# Antibody substitutions at the lipoyl-binding domain of the Coxiella burnetii H protein

A lysine on an exposed turn, the conserved attachment point for the lipoyl group, marks one edge of the site examined here. The target was the lipoyl-binding domain of the glycine cleavage system H protein from Coxiella burnetii, and the binder was an antibody Fv. Nothing was measured at the bench: all structures and effects on binding were computed.

Target sequence: TFTVGITDHAQEQLGDLVFVELPETNIHVDAGDEVAVVESVKTAADVYSPLSGKVIEINNALENEPATVNRDPYGDGWLYRIT

Starting Fv: VH: EVQLVESGGGLVQPGGSLRLSCAASGFAFGLREMNWVRQAPGKGLEWVGEIRIMRKIVTTHYAESVKGRFTISRDDSKNSLYLQMNSLKTEDTAVYYCARDGGLVLSAGGVTHRDFPWGQGTTVTVSS VL: DIVMTQTPLSLSVTPGQPASISCKSSQSLVDDDGITHLNWVLQKPGQSPQRLIYEASNRSSGVPDRFSGSGSGTDFTLKISRVEAEDVGVYYCMQTLSLPTFGQGTKLEIK

Computed backbone of the complex, before any changes:
């Protein structure tokens, strides 16, 4: 099981996030597929999956508090998990 | 690779209507920040309008010269952008381009800016 | 609307020589995050426009390093260090801080 998020550098370039769109669970993705969207007030970024696998879990907390990605990109700010 | 293809141009009389299409390929995500830009014969570029989607809310903005007459819409199922042009004037004669504005891509290779593709254009002629 | 003014409107250059195009905006193009929303667009003869420079000084992918953008606030410059035949066309500055507007264009020709 692998946990996917964005780097500290990436969250700095984007600024505070106001919206995150996550993939559906139980779908298969290939490496390089567009799987999520993160948006700040001024810009949006597409997240391309670094790995192939099945999406088994998403971070539902980001729906209400997307800036968690900014505060803790390597911890509570995770996006999704795959096998 | 990203490609944009406009279609639907043609000859129309003043007061008429025409609908332009812009078909996108090479990116799986919808038409997030898209623009229409036109160029009258022998003239420079003029921005016509934009469509943006942010937090799933779609917004549009228009140049004053076309506001109230032109409407931008999208059809995600066809990965297409449209420009509905009503009450056409001879001054609307131009080549019309669709173009994607930039954004960021987050991948295993890091953070990059998207390319800024323009279509090949479609010609609209408004003449008696 | 933000007015963009280009000078010169026409430029004739001997191959291998430098070229410089100026663009002035009616107001600052810097946003609250310090990003400058000034772009340079080239339209080669018979072709669609292409964006050469974004955020005042960043080259788009595939743009040769002989193209450079500079400037701050309201005054901007596009430089070509050594003009080549393929550089002919019309160059536009364009702001995207607000509803986009273009300069009048600068036609670059080879002597």
């Amino acid at each position: 099981t692998f946990t996917v998020g964005i780097t500290d550098h990436a969250q700095e370039q984007l600024g505070d996030l106001v919206f995150v769109e996550l993939p559906e669970t139980n779908i298969h993705v290939d490496a390089g597929d567009e799987v999520a969207v993160v948006e700040s007030v001024k810009t949006a970024a597409d997240v391309y999956s670094p790995l192939s696998g099945k999406v088994i879990e998403i971070n539902n907390a980001l729906e209400n508090e997307p800036a968690t990605v900014n505060r803790d990109p390597y911890g509570d700010g995770w996006l999704y998990r795959i096998t | 690779e990203v490609q944009l293809v406009e279609s639907g141009g043609g000859l129309v009389q003043p007061g008429g209507s025409l609908r332009l299409s812009c078909a996108a390929s090479g990116f799986a995500f919808g038409l997030r920040e898209m623009n229409w830009v036109r160029q009258a014969p022998g003239k420079g570029l003029e921005w016509v309008g934009e469509i943006r989607i942010m937090r799933k809310i779609v917004t549009t903005h228009y140049a004053e010269s076309v506001k109230g007459r032109f409407t931008i819409s999208r059809d995600d199922s066809k990965n297409s952008l449209y420009l509905q042009m009503n009450s056409l004037k001879t001054e609307d004669t131009a080549v019309y381009y669709c173009a994607r504005d930039g954004g960021l891509v987050l991948s295993a290779g890091g953070v990059t800016h998207r390319d800024f593709p323009w279509g090949q254009g479609t010609t609209v002629t408004v003449s008696s | 609307d933000i007015v963009m003014t280009q000078t010169p409107l026409s430029l004739s250059v001997t191959p291998g020589q430098p070229a410089s195009i100026s663009c002035k905006s009616s107001q600052s193009l810097v946003d609250d995050d310090g990003i400058t929303h000034l772009n340079w667009v080239l339209q080669k003869p018979g072709q669609s426009p292409q964006r050469l420079i974004y955020e005042a000084s960043n080259r788009s992918s595939g743009v040769p390093d002989r193209f450079s953008g500079s400037g701050s606030g309201t005054d901007f410059t596009l430089k070509i260090s050594r003009v080549e035949a393929e550089d002919v066309g019309v160059y536009y500055c364009m702001q995207t801080l607000s509803l986009p507007t273009f300069g009048q264009g600068t036609k670059l020709e080879i002597k």

Residues are numbered sequentially along each chain, not by an antibody convention. In the starting model, heavy CDR-H3 paired its backbone with the target strand running from Ala44 to Tyr48. Heavy CDR-H2 lay against target Val18, Phe19, Glu21 and Glu39, heavy Phe29 met target Glu34 and Val37, and light Asp33 touched the target's exposed lysine, Lys42. Each mutant was made from, and compared with, the best design so far, called the incumbent.

## Heavy V111F and light D32Y

Combining heavy V111F with light D32Y made predicted affinity fall sharply. Heavy Val111 had rested on Ala10 and Gln13 of the target helix, whereas light Asp32 had no stable partner. The mutant could not be placed reliably. A phenyl ring may have been too bulky beside the helix, but its effect could not be separated from that of the light-chain change.

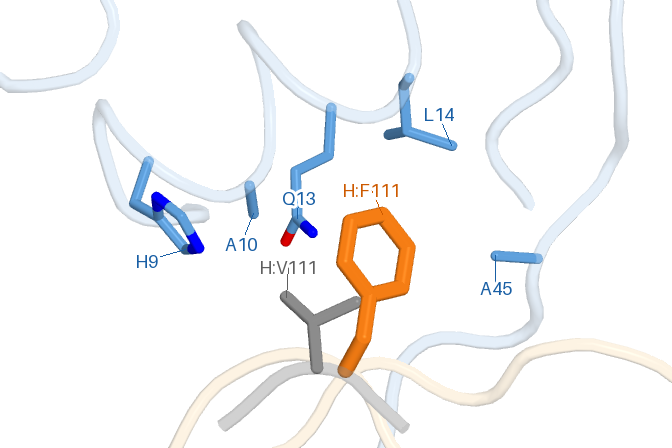
Heavy V111F beside target Ala10, Gln13 and Leu14, with the old side chain in gray, the new one in orange and target residues in blue. In every panel, a dashed line is a polar contact in that particular model; the discussion ignores those that don't recur across predictions.

## Heavy R55I and light D32Y

The mutant carrying heavy R55I and light D32Y came out behind in the prediction. Heavy Arg55 had lain across target Val18 and Phe19, with a backbone hydrogen bond to Glu39. No dependable pose emerged to show what replaced these contacts. Light D32Y had now appeared in two weaker predictions, which cast suspicion on it without isolating it.

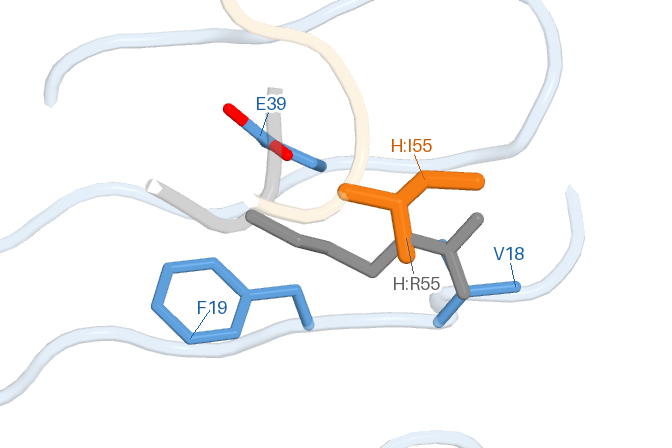
Heavy R55I with target Val18, Phe19 and Glu39.

## Heavy M54F and L106I

With heavy M54F and L106I, computed binding was essentially unchanged, and the starting design remained the incumbent. Heavy Phe54 touched target Glu39 as methionine had. Heavy Ile106 kept leucine's place among target Ile6, Ala10, Ala45 and Val47, along with its backbone hydrogen bonds to Asp46 and Tyr48, suggesting that this hydrophobic pocket accepted either isomer. Elsewhere, heavy Arg114 lost its packing and salt bridge with target Asp46.

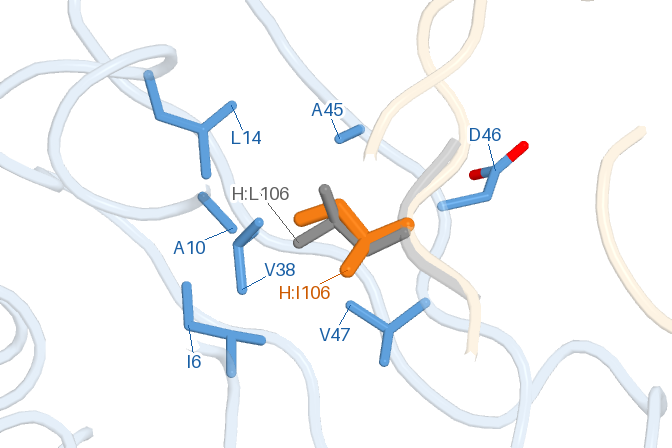
Heavy L106I among target Ile6, Ala10, Ala45 and Val47.

## Heavy K56F and V111S

Heavy K56F and V111S together made the modelled interaction much weaker. Heavy Lys56 had contacted target Phe19 and Glu21, and heavy Val111 the target helix. The mutant's position was uncertain, but removing a positive charge near a glutamate and replacing a nonpolar helix contact with a small hydroxyl were both plausible costs.

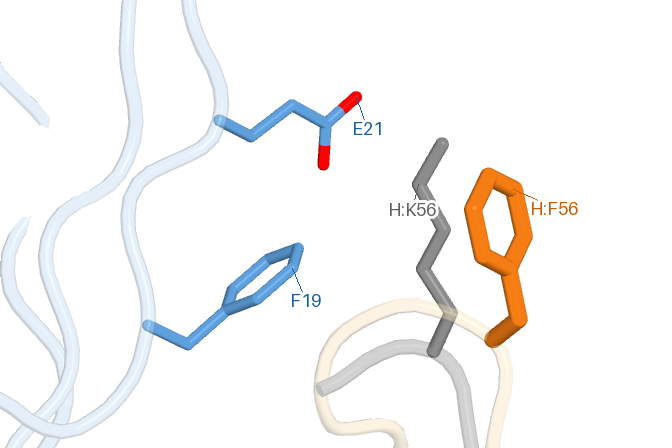
Heavy K56F, laid onto the earlier design's pose, beside target Phe19 and Glu21.

## Heavy R55M and K56G

Computed binding went down with heavy R55M and K56G. The original neighbours had both leaned on target Phe19, and the substitutions removed their positive charges from a region flanked by target Glu21 and Glu39. Glycine may also have loosened the loop, although there was no trustworthy complex against which to check either explanation.

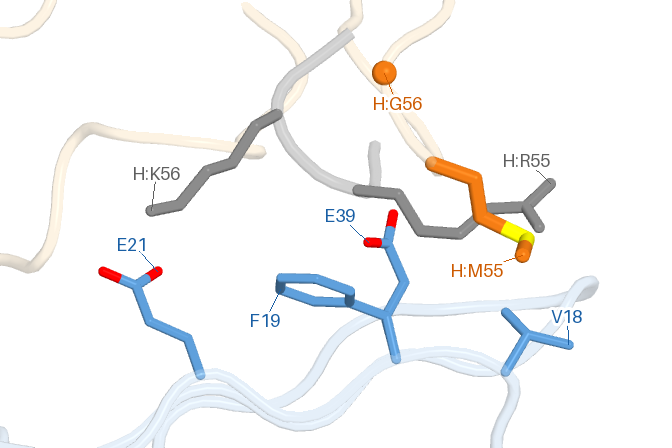
Heavy R55M and K56G with target Val18, Phe19, Glu21 and Glu39.

## Heavy A28R

The single substitution heavy A28R came out ahead in the prediction and became the incumbent. Alanine had only grazed target Glu34, and arginine brushed His28, Asp33 and Glu34. Heavy Met54 gained contact with target Thr43, while heavy Arg114 lost its packing against Asp46. These light contacts explained little by themselves, but a positive charge probably suited the neighbouring acidic side chains.

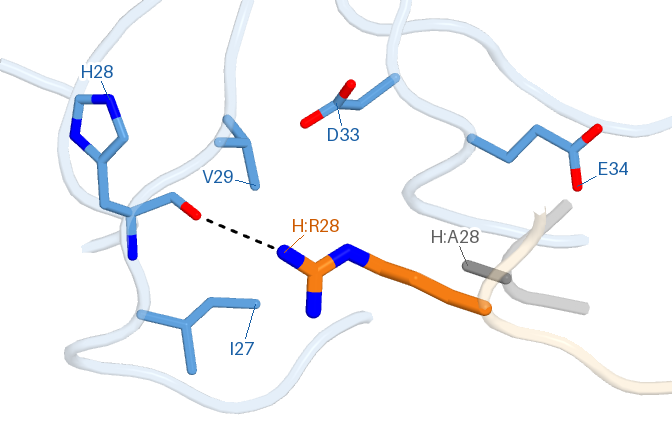
Heavy A28R near target His28, Asp33 and Glu34, with the old binder laid onto the new pose.

## Heavy M54R and R55I

Predicted affinity rose with heavy M54R and R55I, and both were carried forward. Heavy Met54 had simply rested against target Glu39 and Thr43, whereas Arg54 formed a salt bridge with Glu39 and a hydrogen bond to the backbone of Ser40. Heavy Ile55 retained the contacts with target Val18 and Phe19 and the backbone hydrogen bond to Glu39, and added packing against that glutamate. In effect, the arginine moved one place along the loop. This appeared to match charge to acid and hydrocarbon to hydrophobic surface, though neither substitution could be credited alone.

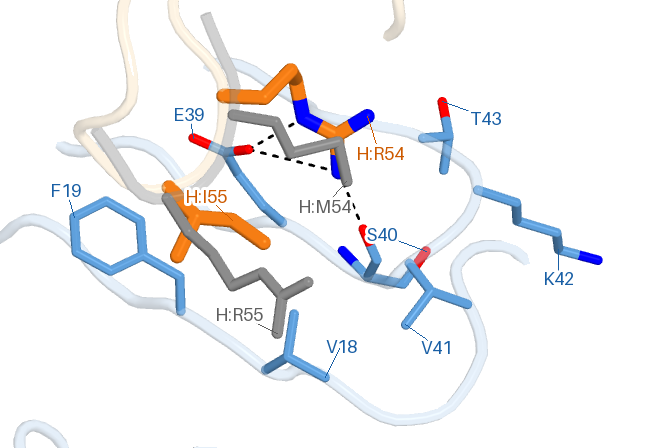
Heavy M54R and R55I with target Val18, Phe19, Glu39 and Ser40.

## Heavy K56R and L104G

The heavy K56R and L104G mutant was expected to be a far weaker binder. In the incumbent, heavy Lys56 touched target Phe19, while heavy Leu104 covered Ala45 and paired its backbone with Asp46. No reliable arrangement was found for the mutant. Glycine was the likelier liability, since it removed a hydrophobic side chain and added flexibility to a paired strand, whereas arginine conserved lysine's charge.

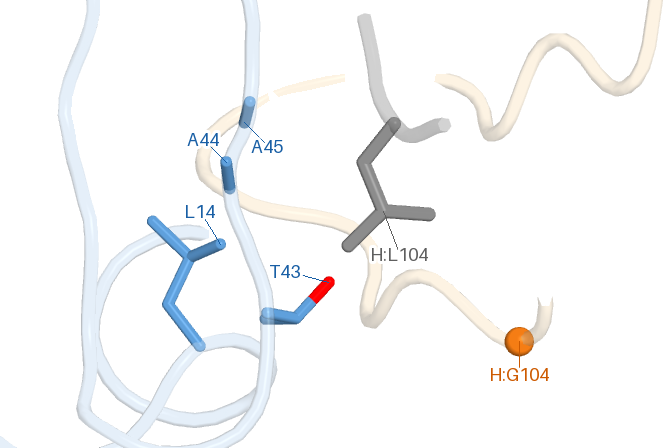
Heavy L104G, laid onto the earlier design's pose, near target Leu14, Ala44 and Ala45.

## Heavy F29M and R114S

Introducing heavy F29M and R114S weakened the modelled interaction. Heavy Phe29 had spread over target Glu21, Pro23 and the stretch from Glu34 to Val37, and heavy Arg114 had formed a salt bridge with Asp46. Neither replacement held a consistent contact. Heavy Leu31 took over from heavy Arg32 against target Val37, apparently too little to compensate.

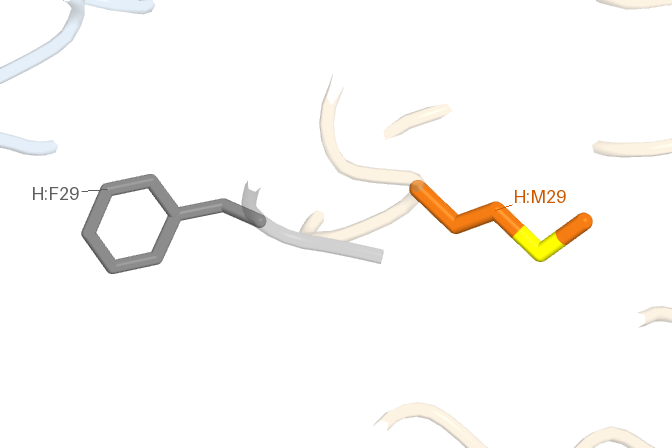
Heavy F29M, with the old binder laid onto the new pose and no target residue close enough to be drawn.

## Heavy S107T and R114K

With heavy S107T and R114K, computed binding went up, and this mutant replaced the incumbent. Heavy Thr107 lay against target Tyr48 as serine had. At heavy position 114, arginine's salt bridge to target Asp46 gave way to a hydrogen bond from lysine to Tyr48. Threonine's preference for extended backbones may have helped, as may the new bond, but their shares were unresolved.

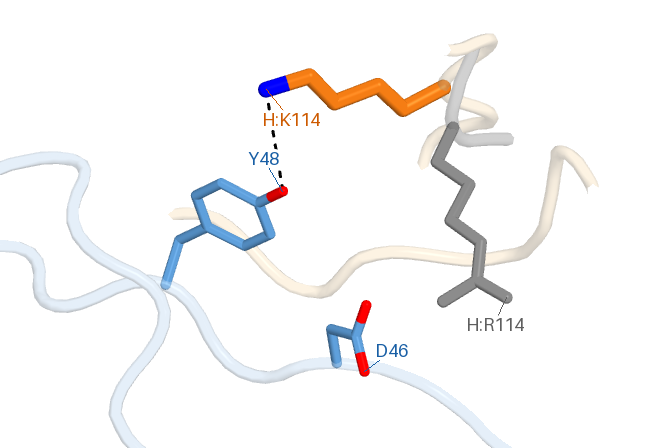
Heavy R114K beside target Asp46 and Tyr48.

## Heavy I55S and K114A

Heavy I55S with K114A came out far behind in the prediction. Serine offered little to replace isoleucine's nonpolar surface against target Val18, Phe19 and Glu39, and alanine could not reproduce lysine's hydrogen bond to target Tyr48. Either loss could have mattered, and the mutant had no well-defined pose to distinguish them.

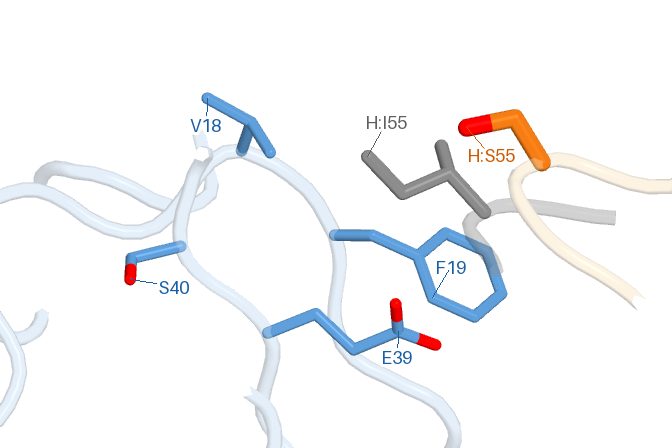
Heavy I55S, laid onto the earlier design's pose, with target Val18, Phe19 and Glu39.

## Heavy R28Y and T107G

Predicted affinity fell steeply with heavy R28Y and T107G. By this stage heavy Arg28 lay against target Ile27, formed a salt bridge with Asp33 and hydrogen-bonded to the backbone of Glu34, while heavy Thr107 touched Tyr48. The mutant's placement was doubtful. Tyrosine lacked the charge for that bridge, and glycine presumably cost both packing and CDR-H3 rigidity.

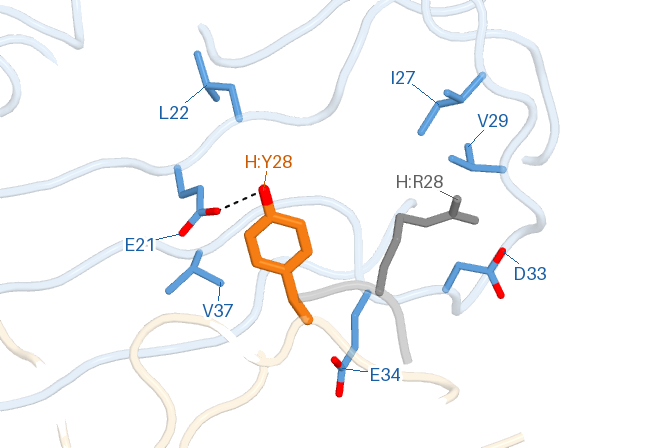
Heavy R28Y near target Ile27, Asp33 and Glu34.

## Heavy F27R

On its own, heavy F27R made the modelled interaction much weaker. Phenylalanine had rested on target Glu34, whereas arginine bonded to the backbone of His28 and formed a salt bridge with Asp33. Heavy Arg28 switched from target Asp33 to Glu21. In CDR-H3, heavy Arg100 lost its bridge to target Asp46 and heavy Ala108 left Pro50, although heavy Val105 and Leu106 gained contacts. The added arginine seemed to compete with its neighbour and unsettle the wider interface.

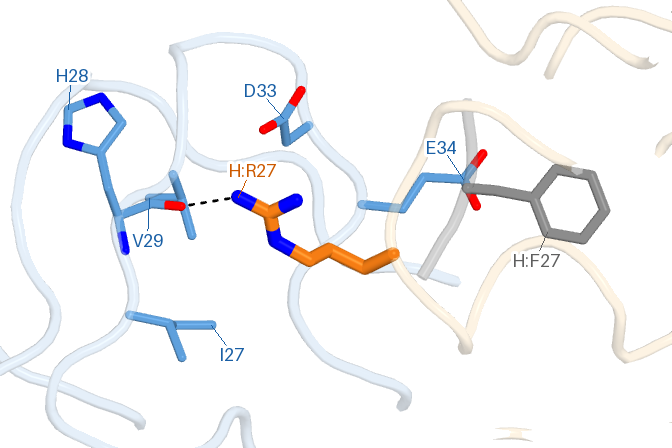
Heavy F27R with target His28, Asp33 and Glu34.

## Heavy F29I

Computed binding dropped greatly with heavy F29I alone. The ring had covered target Glu21, Leu22 and Glu34 through Val37, but isoleucine found no lasting contact. Heavy Arg28 also lost its bridge to target Asp33. Heavy Leu31 again replaced Arg32 against target Val37, and heavy Lys114 gained a bridge to Asp46. Together with the methionine mutant, this suggested that the patch required a broad, flat ring and that hydrophobicity was insufficient.

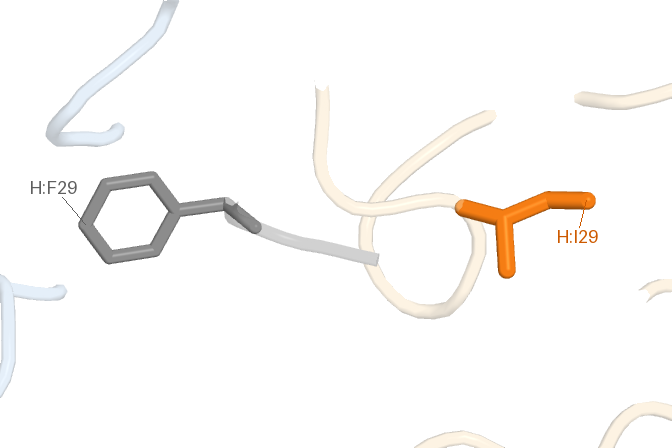
Heavy F29I, with the old binder laid onto the new pose and no target residue near enough to appear.

## Heavy F27Y and R54L

The mutant with heavy F27Y and R54L was expected to be a much weaker binder. Heavy Tyr27 preserved the contact with target Glu34. Heavy Leu54 still touched target Glu39 and Thr43 but lacked arginine's salt bridge, its bond to Ser40 and its contact with Ala44. Heavy Arg28 also lost its bridge to target Asp33. The missing polar interactions offered the readiest explanation, although a cost from tyrosine could not be excluded.

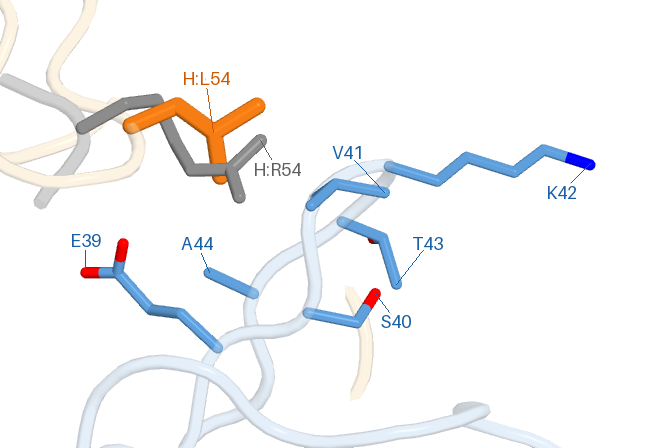
Heavy R54L beside target Glu39, Ser40, Thr43 and Ala44.

## Heavy L106I and V111P

Heavy L106I and V111P strengthened the modelled interaction, and both were retained. Heavy Ile106 reproduced leucine's pocket contacts and backbone pairing, while heavy Pro111 added target His9 to valine's contacts with Ala10 and Gln13. Heavy Leu104 gained target Leu14 but lost its backbone bond to Asp46, and heavy Lys114 lost its hydrogen bond to Tyr48. Since L106I had earlier belonged to a neutral pair, proline was the likelier contributor, perhaps by stiffening the loop against the helix, but it was never tested alone.

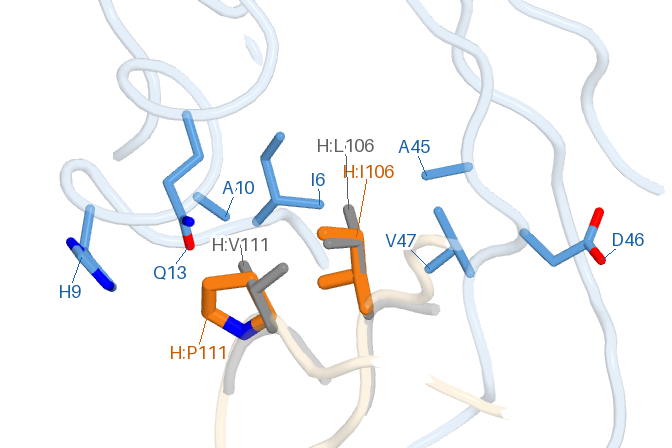
Heavy L106I and V111P with target Ile6, His9, Ala10, Gln13 and Val47.

## Heavy T107P and F116Y

With heavy T107P and F116Y, predicted affinity fell by a wide margin. Heavy Thr107 had lain on target Tyr48, and heavy Phe116 had only skimmed Glu34 and Tyr48. The mutant could not be positioned with any certainty. Proline may have distorted the backbone pairing of adjacent heavy Ile106, though the added hydroxyl at heavy position 116 could also have interfered.

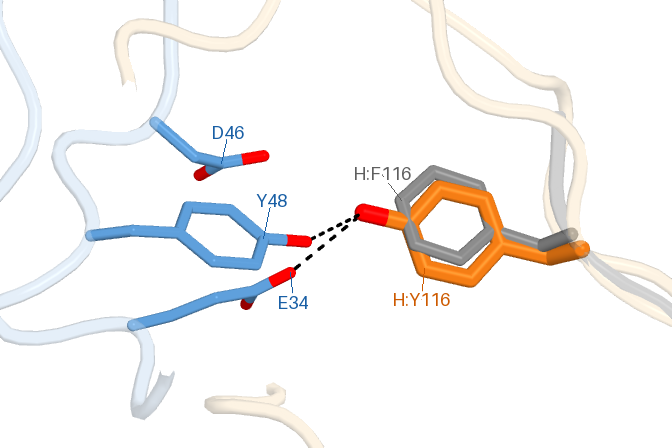
Heavy F116Y near target Glu34, Asp46 and Tyr48.

## The final design and the preferences of the site

The best design overall carried heavy A28R, M54R, R55I, L106I, S107T, V111P and R114K, with the light chain unchanged. It came out far ahead of the start in the prediction, and its interface was modelled with confidence.

Final Fv: VH: EVQLVESGGGLVQPGGSLRLSCAASGFRFGLREMNWVRQAPGKGLEWVGEIRIRIKIVTTHYAESVKGRFTISRDDSKNSLYLQMNSLKTEDTAVYYCARDGGLVITAGGPTHKDFPWGQGTTVTVSS VL: DIVMTQTPLSLSVTPGQPASISCKSSQSLVDDDGITHLNWVLQKPGQSPQRLIYEASNRSSGVPDRFSGSGSGTDFTLKISRVEAEDVGVYYCMQTLSLPTFGQGTKLEIK

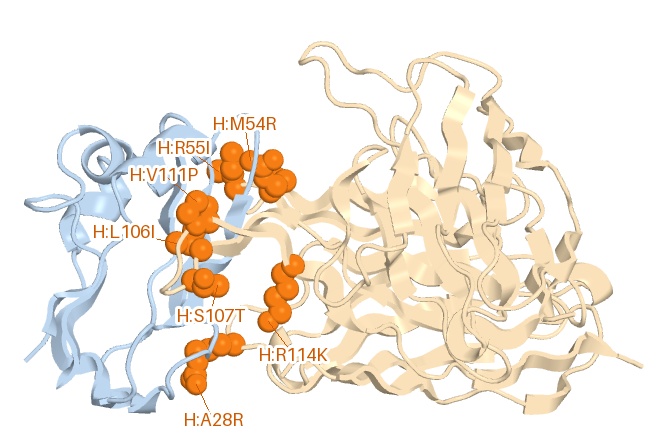
The whole final complex, with the target in pale blue, the binder in pale orange and side chains that differ from the start as orange spheres.

The predictions favored a hydrophobic core built on backbone pairing between heavy position 106 and target Asp46 and Tyr48. Isoleucine or leucine fitted the pocket there, supported by heavy Leu104 against target Leu14 and Ala45, and by a compact nonpolar residue at heavy 111, proline in the best design. Heavy Val105, Thr107 and Lys114 surrounded target Tyr48. Outside CDR-H3, the preferred designs had phenylalanine at heavy 29, retained it at heavy 27, and placed isoleucine at heavy 55 over target Val18 and Phe19, beside heavy Lys56.

Around this core, the predictions favored positive charges with their own acidic partners: heavy Arg28 with target Asp33, heavy Arg32 with Glu21, heavy Arg54 with Glu39, and heavy Arg100 with Glu34 and Asp46. They most clearly disfavored an aliphatic residue at heavy 29 and a competing arginine at heavy 27. Less directly, since these came in pairs, they argued against glycine at heavy 56, 104 or 107, proline at 107, serine at 55, leucine at 54, and phenylalanine or serine at 111.